The target was a DUF192 domain-containing protein from Rhodocyclales, possibly a single domain of the full protein, and the starting design was a 65-residue minibinder.

Target sequence: MGSIFCPFAAAKPESNAELIEVKHRPLTKADLLIASYRIEVEIAKTLKQRAEGLMFRHTLGQHQGMLFVFPSSMKYCMWMRNTFIPISVAFLDESGHILNIEDMEPKTETAHCAKKSARYVLEMNKGWFDQQGIAVGTQVKGIP

Starting design: QIYFPPDEIKKLLKEIIESVKGKDPKLEKKAEELLKEVEKIEESGSEDEEEHKKFNRDFIDLVLE

Predicted complex (target, then binder):
Amino acid sequence: MGSIFCPFAAAKPESNAELIEVKHRPLTKADLLIASYRIEVEIAKTLKQRAEGLMFRHTLGQHQGMLFVFPSSMKYCMWMRNTFIPISVAFLDESGHILNIEDMEPKTETAHCAKKSARYVLEMNKGWFDQQGIAVGTQVKGIP
Amino acid sequence: QIYFPPDEIKKLLKEIIESVKGKDPKLEKKAEELLKEVEKIEESGSEDEEEHKKFNRDFIDLVLE
């Protein structure tokens, strides 16, 4: 059986087999650079991936996180429903600069919102940005 | 995880309904019922934060189902 060519442009599955496979497929990962630190992130870019985020997870590696990718820039909000890992969230503009950072407590339904239009959201273990001396205005590089 | 304002919930529900029309009757019906609830509360002029949280819980459950 020959390999099936799969072009990059497919944004939405067209068949039940593709839908089932998407439901069970692990998220794409990427390496990002913030100041001198390299982190590994899972990419949440579909509606379903962004809605779930880090829900139901019990651990997140010290230098691992999740990058939320949005189709347009807006003042997005995040919350911690069904989310057990304590998280710090950084809202990023289209060039990857940190707009604001907020600490979020597990299992809370408080909305934490970007102070300016953001294109991306980066979630790390709570305290990670402060511990690395990373402040508002720092550029996150390597965003796919 | 992402928290949606009511206007965005309405927009996304309309998109979901159109995309699944004739293809997934169960999801279509759930999305239509939620859309009616969101529209009813908005017409009443309510800005109750607890209602917005409820819409988010219901919408996200629908999306993750």
């Amino acid at each position: 059986m020959g390999s099936i060519f799969c072009p990059f442009a497919a944004a939405k599955p067209e068949s039940n087999a593709e839908l089932i496979e998407v439901k069970h497929r692990p998220l794409t990962k990427a390496d990002l650079l913030i100041a001198s630190y390299r982190i590994e992130v899972e990419i949440a870019k579909t509606l379903k991936q962004r809605a779930e985020g880090l829900m139901f997870r019990h651990t997140l590696g010290q230098h691992q996180g999740m990058l939320f990718v949005f189709p347009s820039s807006m003042k997005y909000c995040m919350w911690m429903r069904n989310t057990f890992i304590p998280i710090s969230v950084a809202f990023l503009d289209e060039s990857g600069h940190i707009l604001n950072i907020e600490d979020m407590e597990p299992k809370t339904e408080t909305a934490h919102c970007a102070k300016k239009s953001a294109r991306y959201v980066l979630e790390m273990n709570k305290g990670w940005f402060d511990q690395q001396g990373i402040a508002v205005g720092t550029q996150v590089k390597g965003i796919p | 995880q992402i928290y949606f304002p009511p206007d965005e919930i309405k927009k996304l529900l309309k998109e979901i309904i159109e995309s699944v029309k004739g293809k997934d009757p169960k999801l279509e019906k759930k999305a239509e019922e939620l859309l009616k609830e969101v529209e009813k509360i908005e017409e009443s002029g309510s800005e109750d934060e607890e209602e917005h949280k409820k819409f988010n819980r219901d919408f996200i459950d629908l999306v993750l189902e």

All structures and binding changes came from computational prediction, with nothing measured in the lab.

The binder's N-terminal loop lay along the target, its first three residues forming backbone hydrogen bonds with target Trp79, Arg50 and Cys77, respectively. Binder Phe4 and Leu12 rested on Leu47 of a target helix. The binder's third helix ran past that helix and target Trp79, making salt bridges from Arg57 to target Glu109 and from Asp61 to target Arg81. This design was the first reference, the best design so far, on which each candidate was built and against which it was compared.

## Candidate 1

The variant with Glu8 to Leu, Lys53 to Asn, Arg57 to Ala and Leu64 to Tyr was predicted to lose much of its affinity. It could not be placed reliably on the target. In the reference, third-helix residues Lys53 and Arg57 both met target Glu109, so removing both positive charges may have hurt, though no substitution was isolated.

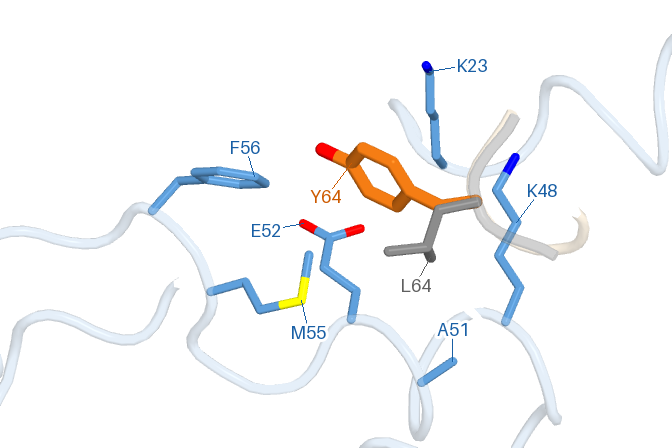
Leu64 to Tyr near target Lys48, Glu52 and Met55, with the old side chain in gray, the new one in orange and target residues in blue. These views use one predicted model apiece and draw its polar contacts as dashes; only those that persist from model to model count as bonds in the text.

## Candidate 2

In terms of predicted binding, Phe4 to His and Val63 to Ile made the binder far inferior to the reference. His4 still lay against target Leu47, but third-helix Ile63 lost that contact and only grazed target Lys48. The binder shifted, and its Gln1 lost a hydrogen bond to the backbone of target Leu54. Polar histidine may have been a poor partner for leucine, or the larger isoleucine may have displaced the helix.

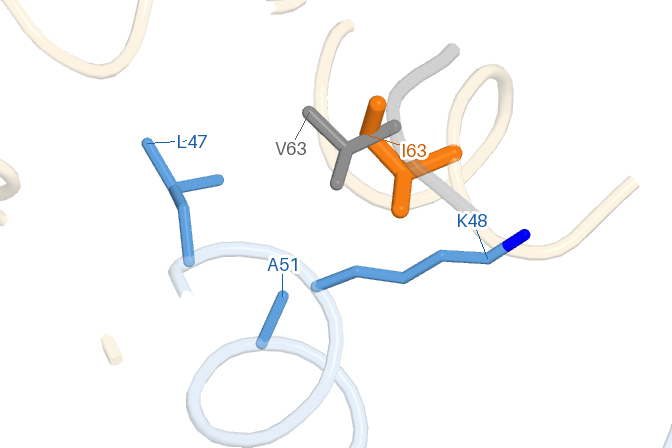
Val63 to Ile beside target Leu47, Lys48 and Ala51.

## Candidate 3

When the binder carried Gln1 to Phe, Ile2 to Leu, Ile16 to Leu and Asp61 to Gln, its computed affinity fell sharply. Gln1 had hydrogen-bonded to target Leu54, Trp79 and Glu123, whereas Phe1 found no lasting contact. Leu2 only brushed target Cys77, and neutral Gln61 gave up the salt bridge to target Arg81. Position 16 had no stable contact either way. The loosened N-terminus was a likely contributor.

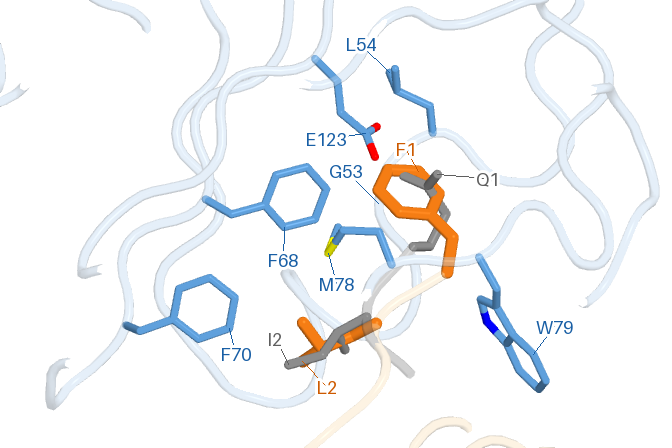
Gln1 to Phe and Ile2 to Leu near target Leu54, Phe70, Trp79 and Glu123.

## Candidate 4

With Ile2 to Met, Tyr3 to Trp, Leu12 to Arg and Lys53 to Val, modelled binding came out much weaker than for the reference. Met2 and Trp3 kept the loop's backbone hydrogen bonds, and Val53 still touched target Glu109, though without a complementary charge. In the first helix, Arg12 stayed on target Leu47 but brought a positive charge close to target Arg50. Poorer charge matching could have explained the decline.

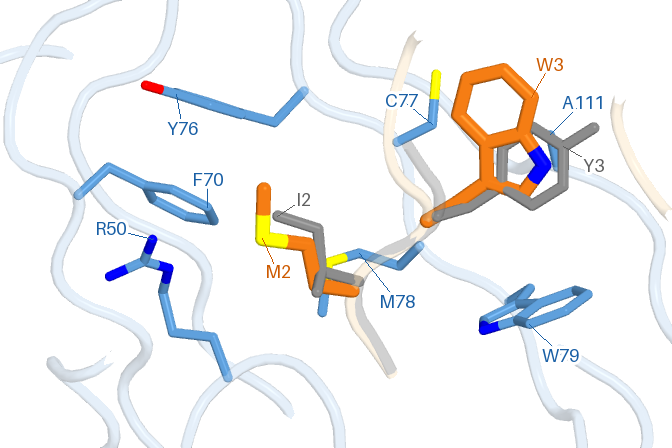
Ile2 to Met and Tyr3 to Trp among target Arg50, Phe70, Cys77 and Trp79.

## Candidate 5

As far as predicted binding went, Ile2 to Thr with Tyr3 to Trp was highly detrimental. Trp3 retained the tyrosine's contacts. Thr2 touched target Arg50 and Met78, but lost the isoleucine's packing against target Ala51 and Phe70 and its backbone hydrogen bonds. A hydroxyl probably suited this nonpolar pocket poorly, although a cost from the bulkier tryptophan could not be excluded.

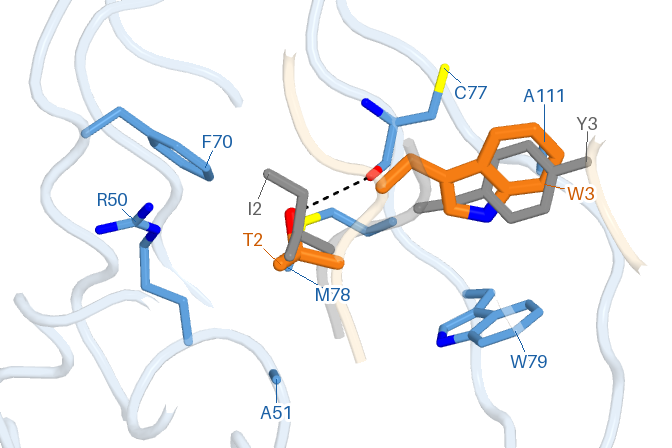
Tyr3 to Trp and Ile2 to Thr near target Arg50, Phe70, Met78 and Trp79.

## Candidate 6

Gln1 to Glu and Glu8 to Lys greatly weakened binding in the model. Glu1 left target Leu54 and Glu123 and hydrogen-bonded to the backbone of target Arg81 and Asn82, while binder Ile2 lost its backbone bond to target Arg50. Glutamate lacks glutamine's side-chain hydrogen-bond donor and would be repelled by Glu123, which may have redirected it. Lys8, like Glu8, only skimmed target Met74.

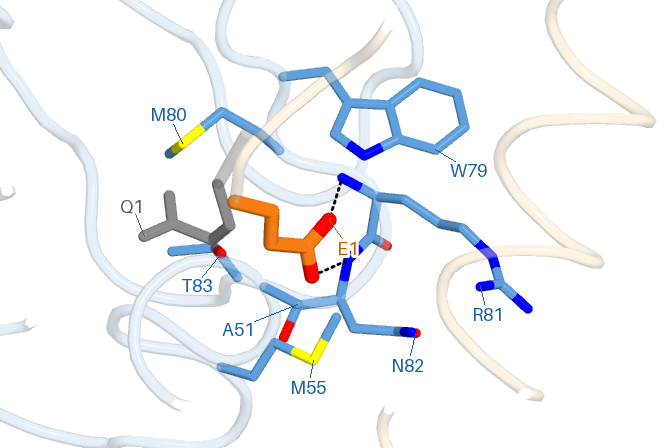
Gln1 to Glu beside target Met55, Trp79, Arg81 and Asn82.

## Candidate 7

The variant with Ile2 to Phe, Tyr3 to Ser, Lys53 to Gly and Leu64 to Tyr was expected to lose a great deal of affinity. No dependable binding arrangement emerged. Phenylalanine may have crowded the pocket around target Phe70, serine removed the ring that had covered target Met78, Trp79 and Ala111, and glycine tends to destabilize helices. Their effects could not be separated.

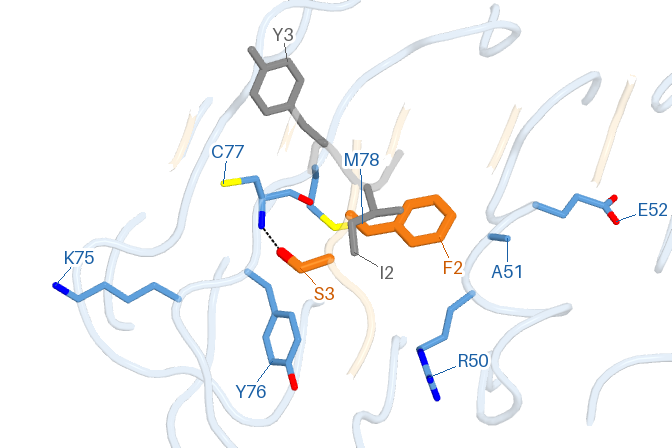
Ile2 to Phe and Tyr3 to Ser near target Arg50, Tyr76, Cys77 and Met78.

## Candidate 8

For binding the target, Gln1 to His and Glu8 to Arg presumably left the binder far behind the reference, according to the prediction. His1 bonded to target Trp79 and the Arg81 backbone, but no longer to target Leu54 or Glu123. Arg8 settled against target Met74, and binder Ile60 lost target Trp79. The rigid histidine ring apparently could not reproduce glutamine's bonds, though the charge reversal at position 8 may also have mattered.

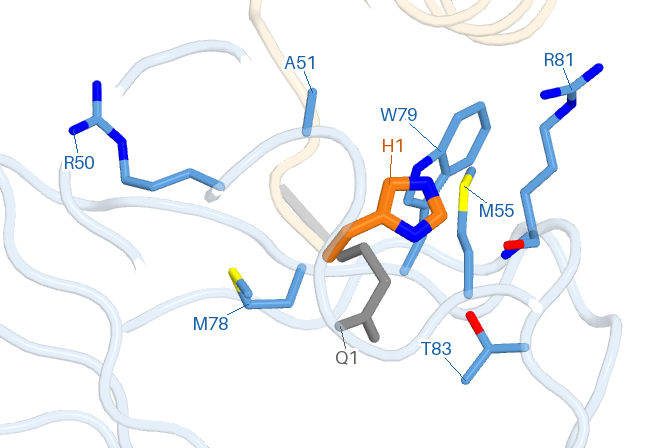
Gln1 to His among target Ala51, Met55, Trp79 and Arg81.

## Candidate 9

Once the binder carried Ile2 to Leu and Leu64 to Asn, its predicted affinity dropped steeply. Its position on the target was too uncertain to read contacts. Leucine branches farther from the backbone than isoleucine and may have fitted the pocket badly, as in candidate 3. Asparagine also removed a nonpolar side chain that had leaned on target Lys48 and Glu52.

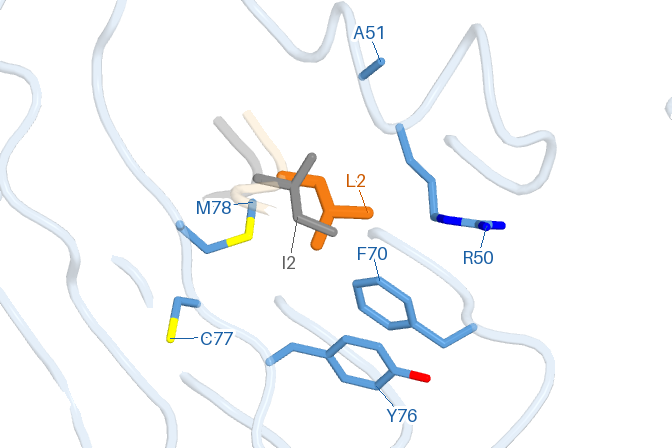
Ile2 to Leu near target Arg50, Ala51, Phe70 and Met78.

## Candidate 10

With Gln1 to Lys, Ile16 to Tyr, Val63 to Ile and Leu64 to Arg, computed binding was far weaker than for the reference. Lys1 and Arg64 formed salt bridges with target Glu123 and Glu52, respectively, and Ile63 kept the valine's contacts. However, Lys1 lacked the hydrogen bond to target Leu54, and binder Leu12 lost target Leu47, which Tyr16 now grazed. The new charge pairs apparently did not make up for the other changes.

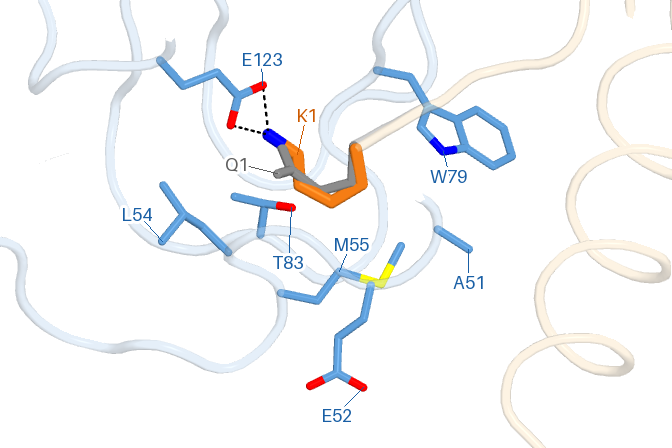
Gln1 to Lys beside target Glu52, Leu54, Trp79 and Glu123.

## Candidate 11

For modelled binding, the combination of Tyr3 to Arg, Arg57 to Trp, Ile60 to Thr and Leu64 to Met was very harmful. The binder had no well-defined placement. The substitutions removed the aromatic ring at position 3, the salt bridge to target Glu109 and some nonpolar bulk facing target Ala51 and Trp79. Any of these losses could have contributed.

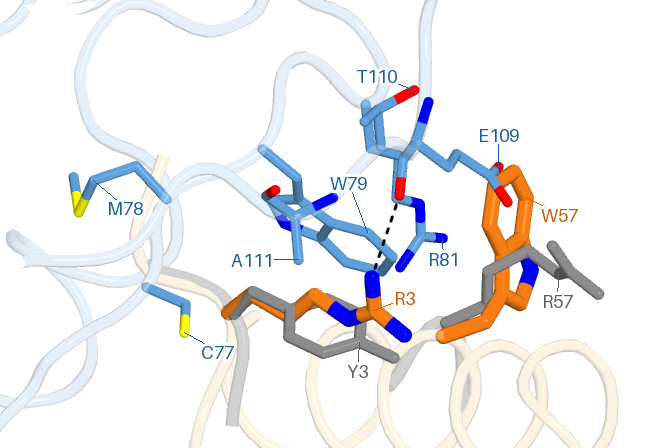
Tyr3 to Arg and Arg57 to Trp near target Trp79, Arg81, Glu109 and Ala111.

## Candidate 12

Glu8 to Arg and Glu65 to Arg weakened predicted binding substantially. Arg8 made fuller contact with target Met74, while C-terminal Arg65 lost the glutamate's faint contact with target Lys23. These small changes did not explain so large a fall. Because Arg8 also appeared in candidate 8, the loss there could not be assigned to His1 alone.

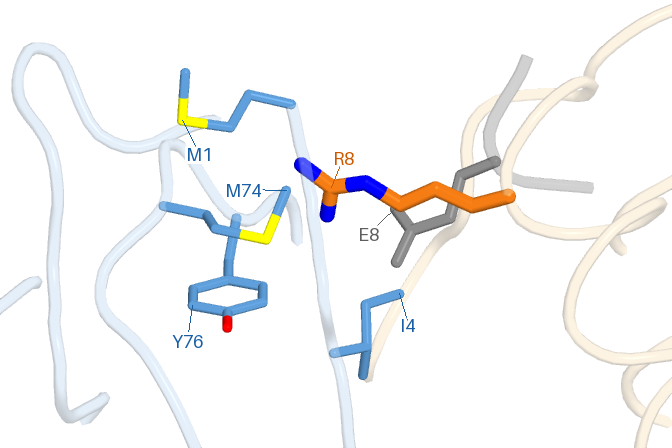
Glu8 to Arg near target Met74 and Tyr76.

## Candidate 13

The variant with Ile2 to Val, Glu8 to Gln, Leu12 to Tyr and Lys53 to Arg was predicted to gain affinity. Val2 kept the backbone bond to target Arg50 and the contact with Phe70, trading target Ala51 for Phe68 and Met78. Gln8 lay against target Met74. Tyr12 stayed on target Leu47 and added a hydrogen bond to Arg50, and Arg53 reached target Trp79 as well as Glu109. Binder Phe59 also joined the packing on target Leu47.

Valine may have seated better in the pocket, and tyrosine offered both a nonpolar ring and a polar tip, but no single substitution could be credited. All four were carried forward in the new reference.

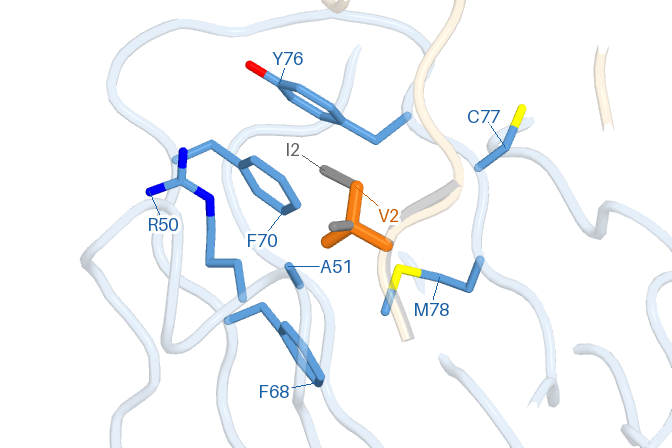
Ile2 to Val among target Arg50, Phe68, Phe70 and Met78.

## Candidate 14

In terms of expected binding, Ile41 to Tyr and Ile60 to Val made the binder superior to the reference. Position 41, in the second helix, had no sustained target contact before or after. Val60 kept target Ala51 but let go of Trp79, against which binder Arg57 now packed while Arg53 withdrew. The smaller side chain may have made room for Arg57, though an indirect effect of Tyr41 remained possible. This candidate became the reference.

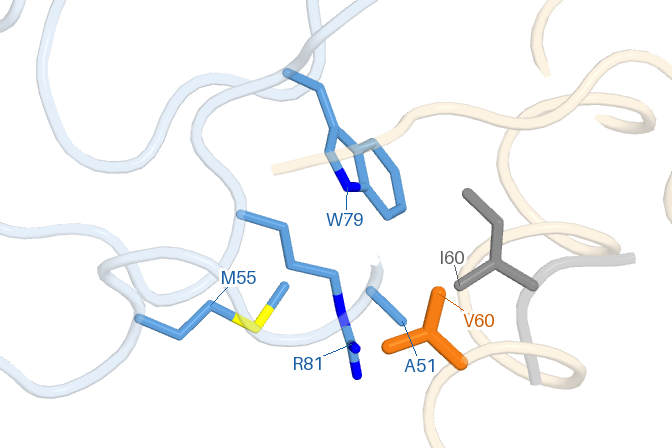
Ile60 to Val near target Ala51, Trp79 and Arg81.

## Candidate 15

When the binder carried Val2 to Ala and Asp24 to Pro, its modelled affinity fell a long way. Ala2 preserved its backbone hydrogen bonds but no longer reached target Phe68, Phe70 or Met78. Loop position 24 stayed clear of the target. An underfilled pocket was the simplest explanation, although proline could have affected the binder's fold.

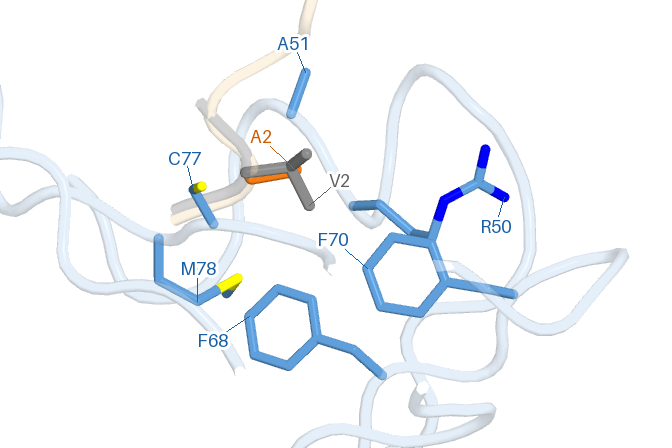
Val2 to Ala beside target Arg50, Phe68, Phe70 and Met78.

## Candidate 16

With Tyr3 to Phe and Lys23 to Leu, predicted binding came out about equal to that of the reference. Phe3 kept the backbone bond to target Cys77 and the packing on Met78, Trp79 and Ala111, suggesting that the tyrosine hydroxyl was dispensable. Loop position 23 made no persistent contact in either form. Neither substitution was kept.

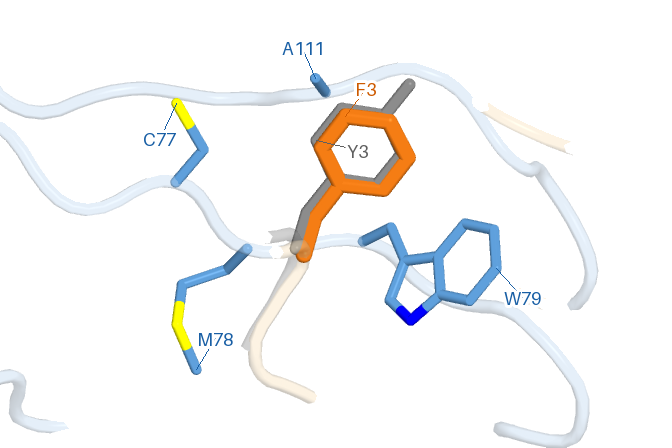
Tyr3 to Phe against target Cys77, Met78, Trp79 and Ala111.

## Candidate 17

As far as computed binding went, Phe4 to His with Tyr12 to Phe was strongly unfavorable. Phe4 had covered target Leu47 and Ala51, whereas His4 hardly reached Leu47. Phe12 remained on Leu47 but had no hydroxyl to bond with target Arg50. Binder Gln1 lost its bond to target Leu54, as it had with His4 in candidate 2, hinting that Phe4 helped position the N-terminus.

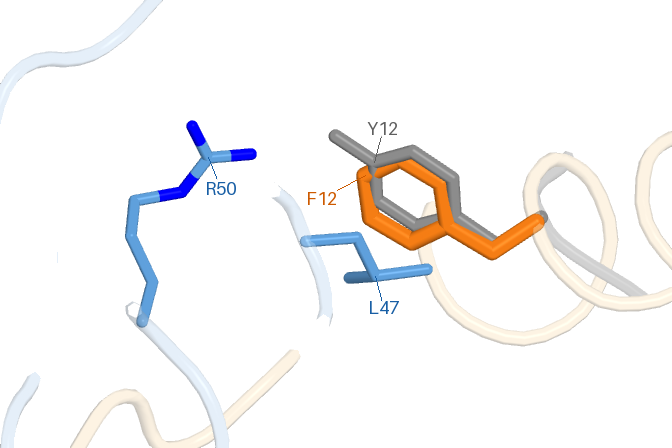
Tyr12 to Phe beside target Leu47 and Arg50.

## The final design

Candidate 14 was the best overall, with a confidently modelled interface and stronger predicted binding than the start. It carried Ile2 to Val, Glu8 to Gln, Leu12 to Tyr, Ile41 to Tyr, Lys53 to Arg and Ile60 to Val.

Final sequence: QVYFPPDQIKKYLKEIIESVKGKDPKLEKKAEELLKEVEKYEESGSEDEEEHRKFNRDFVDLVLE

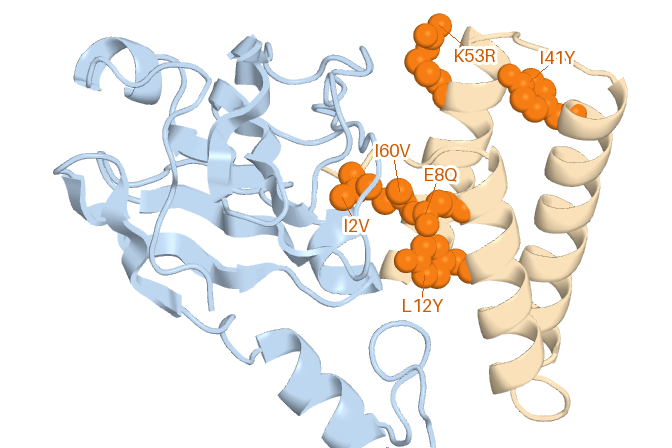
The whole final complex, with the target in pale blue, the binder in pale orange and side chains that differ from the start as orange spheres.

## What the target wants

Every candidate combined substitutions, so preferences at single positions remained inferences. The predictions favored an N-terminal loop held by backbone hydrogen bonds to target Arg50, Cys77 and Trp79. They favored glutamine at binder position 1, bonding to target Leu54 and Glu123, and a compact, beta-branched, nonpolar residue at position 2, with valine reaching target Phe68, Phe70 and Met78. Tyrosine or phenylalanine suited position 3.

Around target Leu47, the favored binder had Phe4, Phe59, Val63 and Tyr12, whose hydroxyl met target Arg50. Neutral Gln8 lay on target Met74. Along the third helix, the predictions favored positive residues at 53 and 57 facing target Glu109, Asp61 opposite target Arg81, a small nonpolar residue at 60 on target Ala51, and Leu64 against target Lys48 and Glu52.

The changes to avoid, all seen only in candidates with much weaker predicted binding, were replacing binder Gln1 or Leu64, putting Ala, Thr, Leu, Met or Phe at position 2, placing histidine at 4, adding positive charge at 8 or 12, and removing the third helix's charge pairs with the target.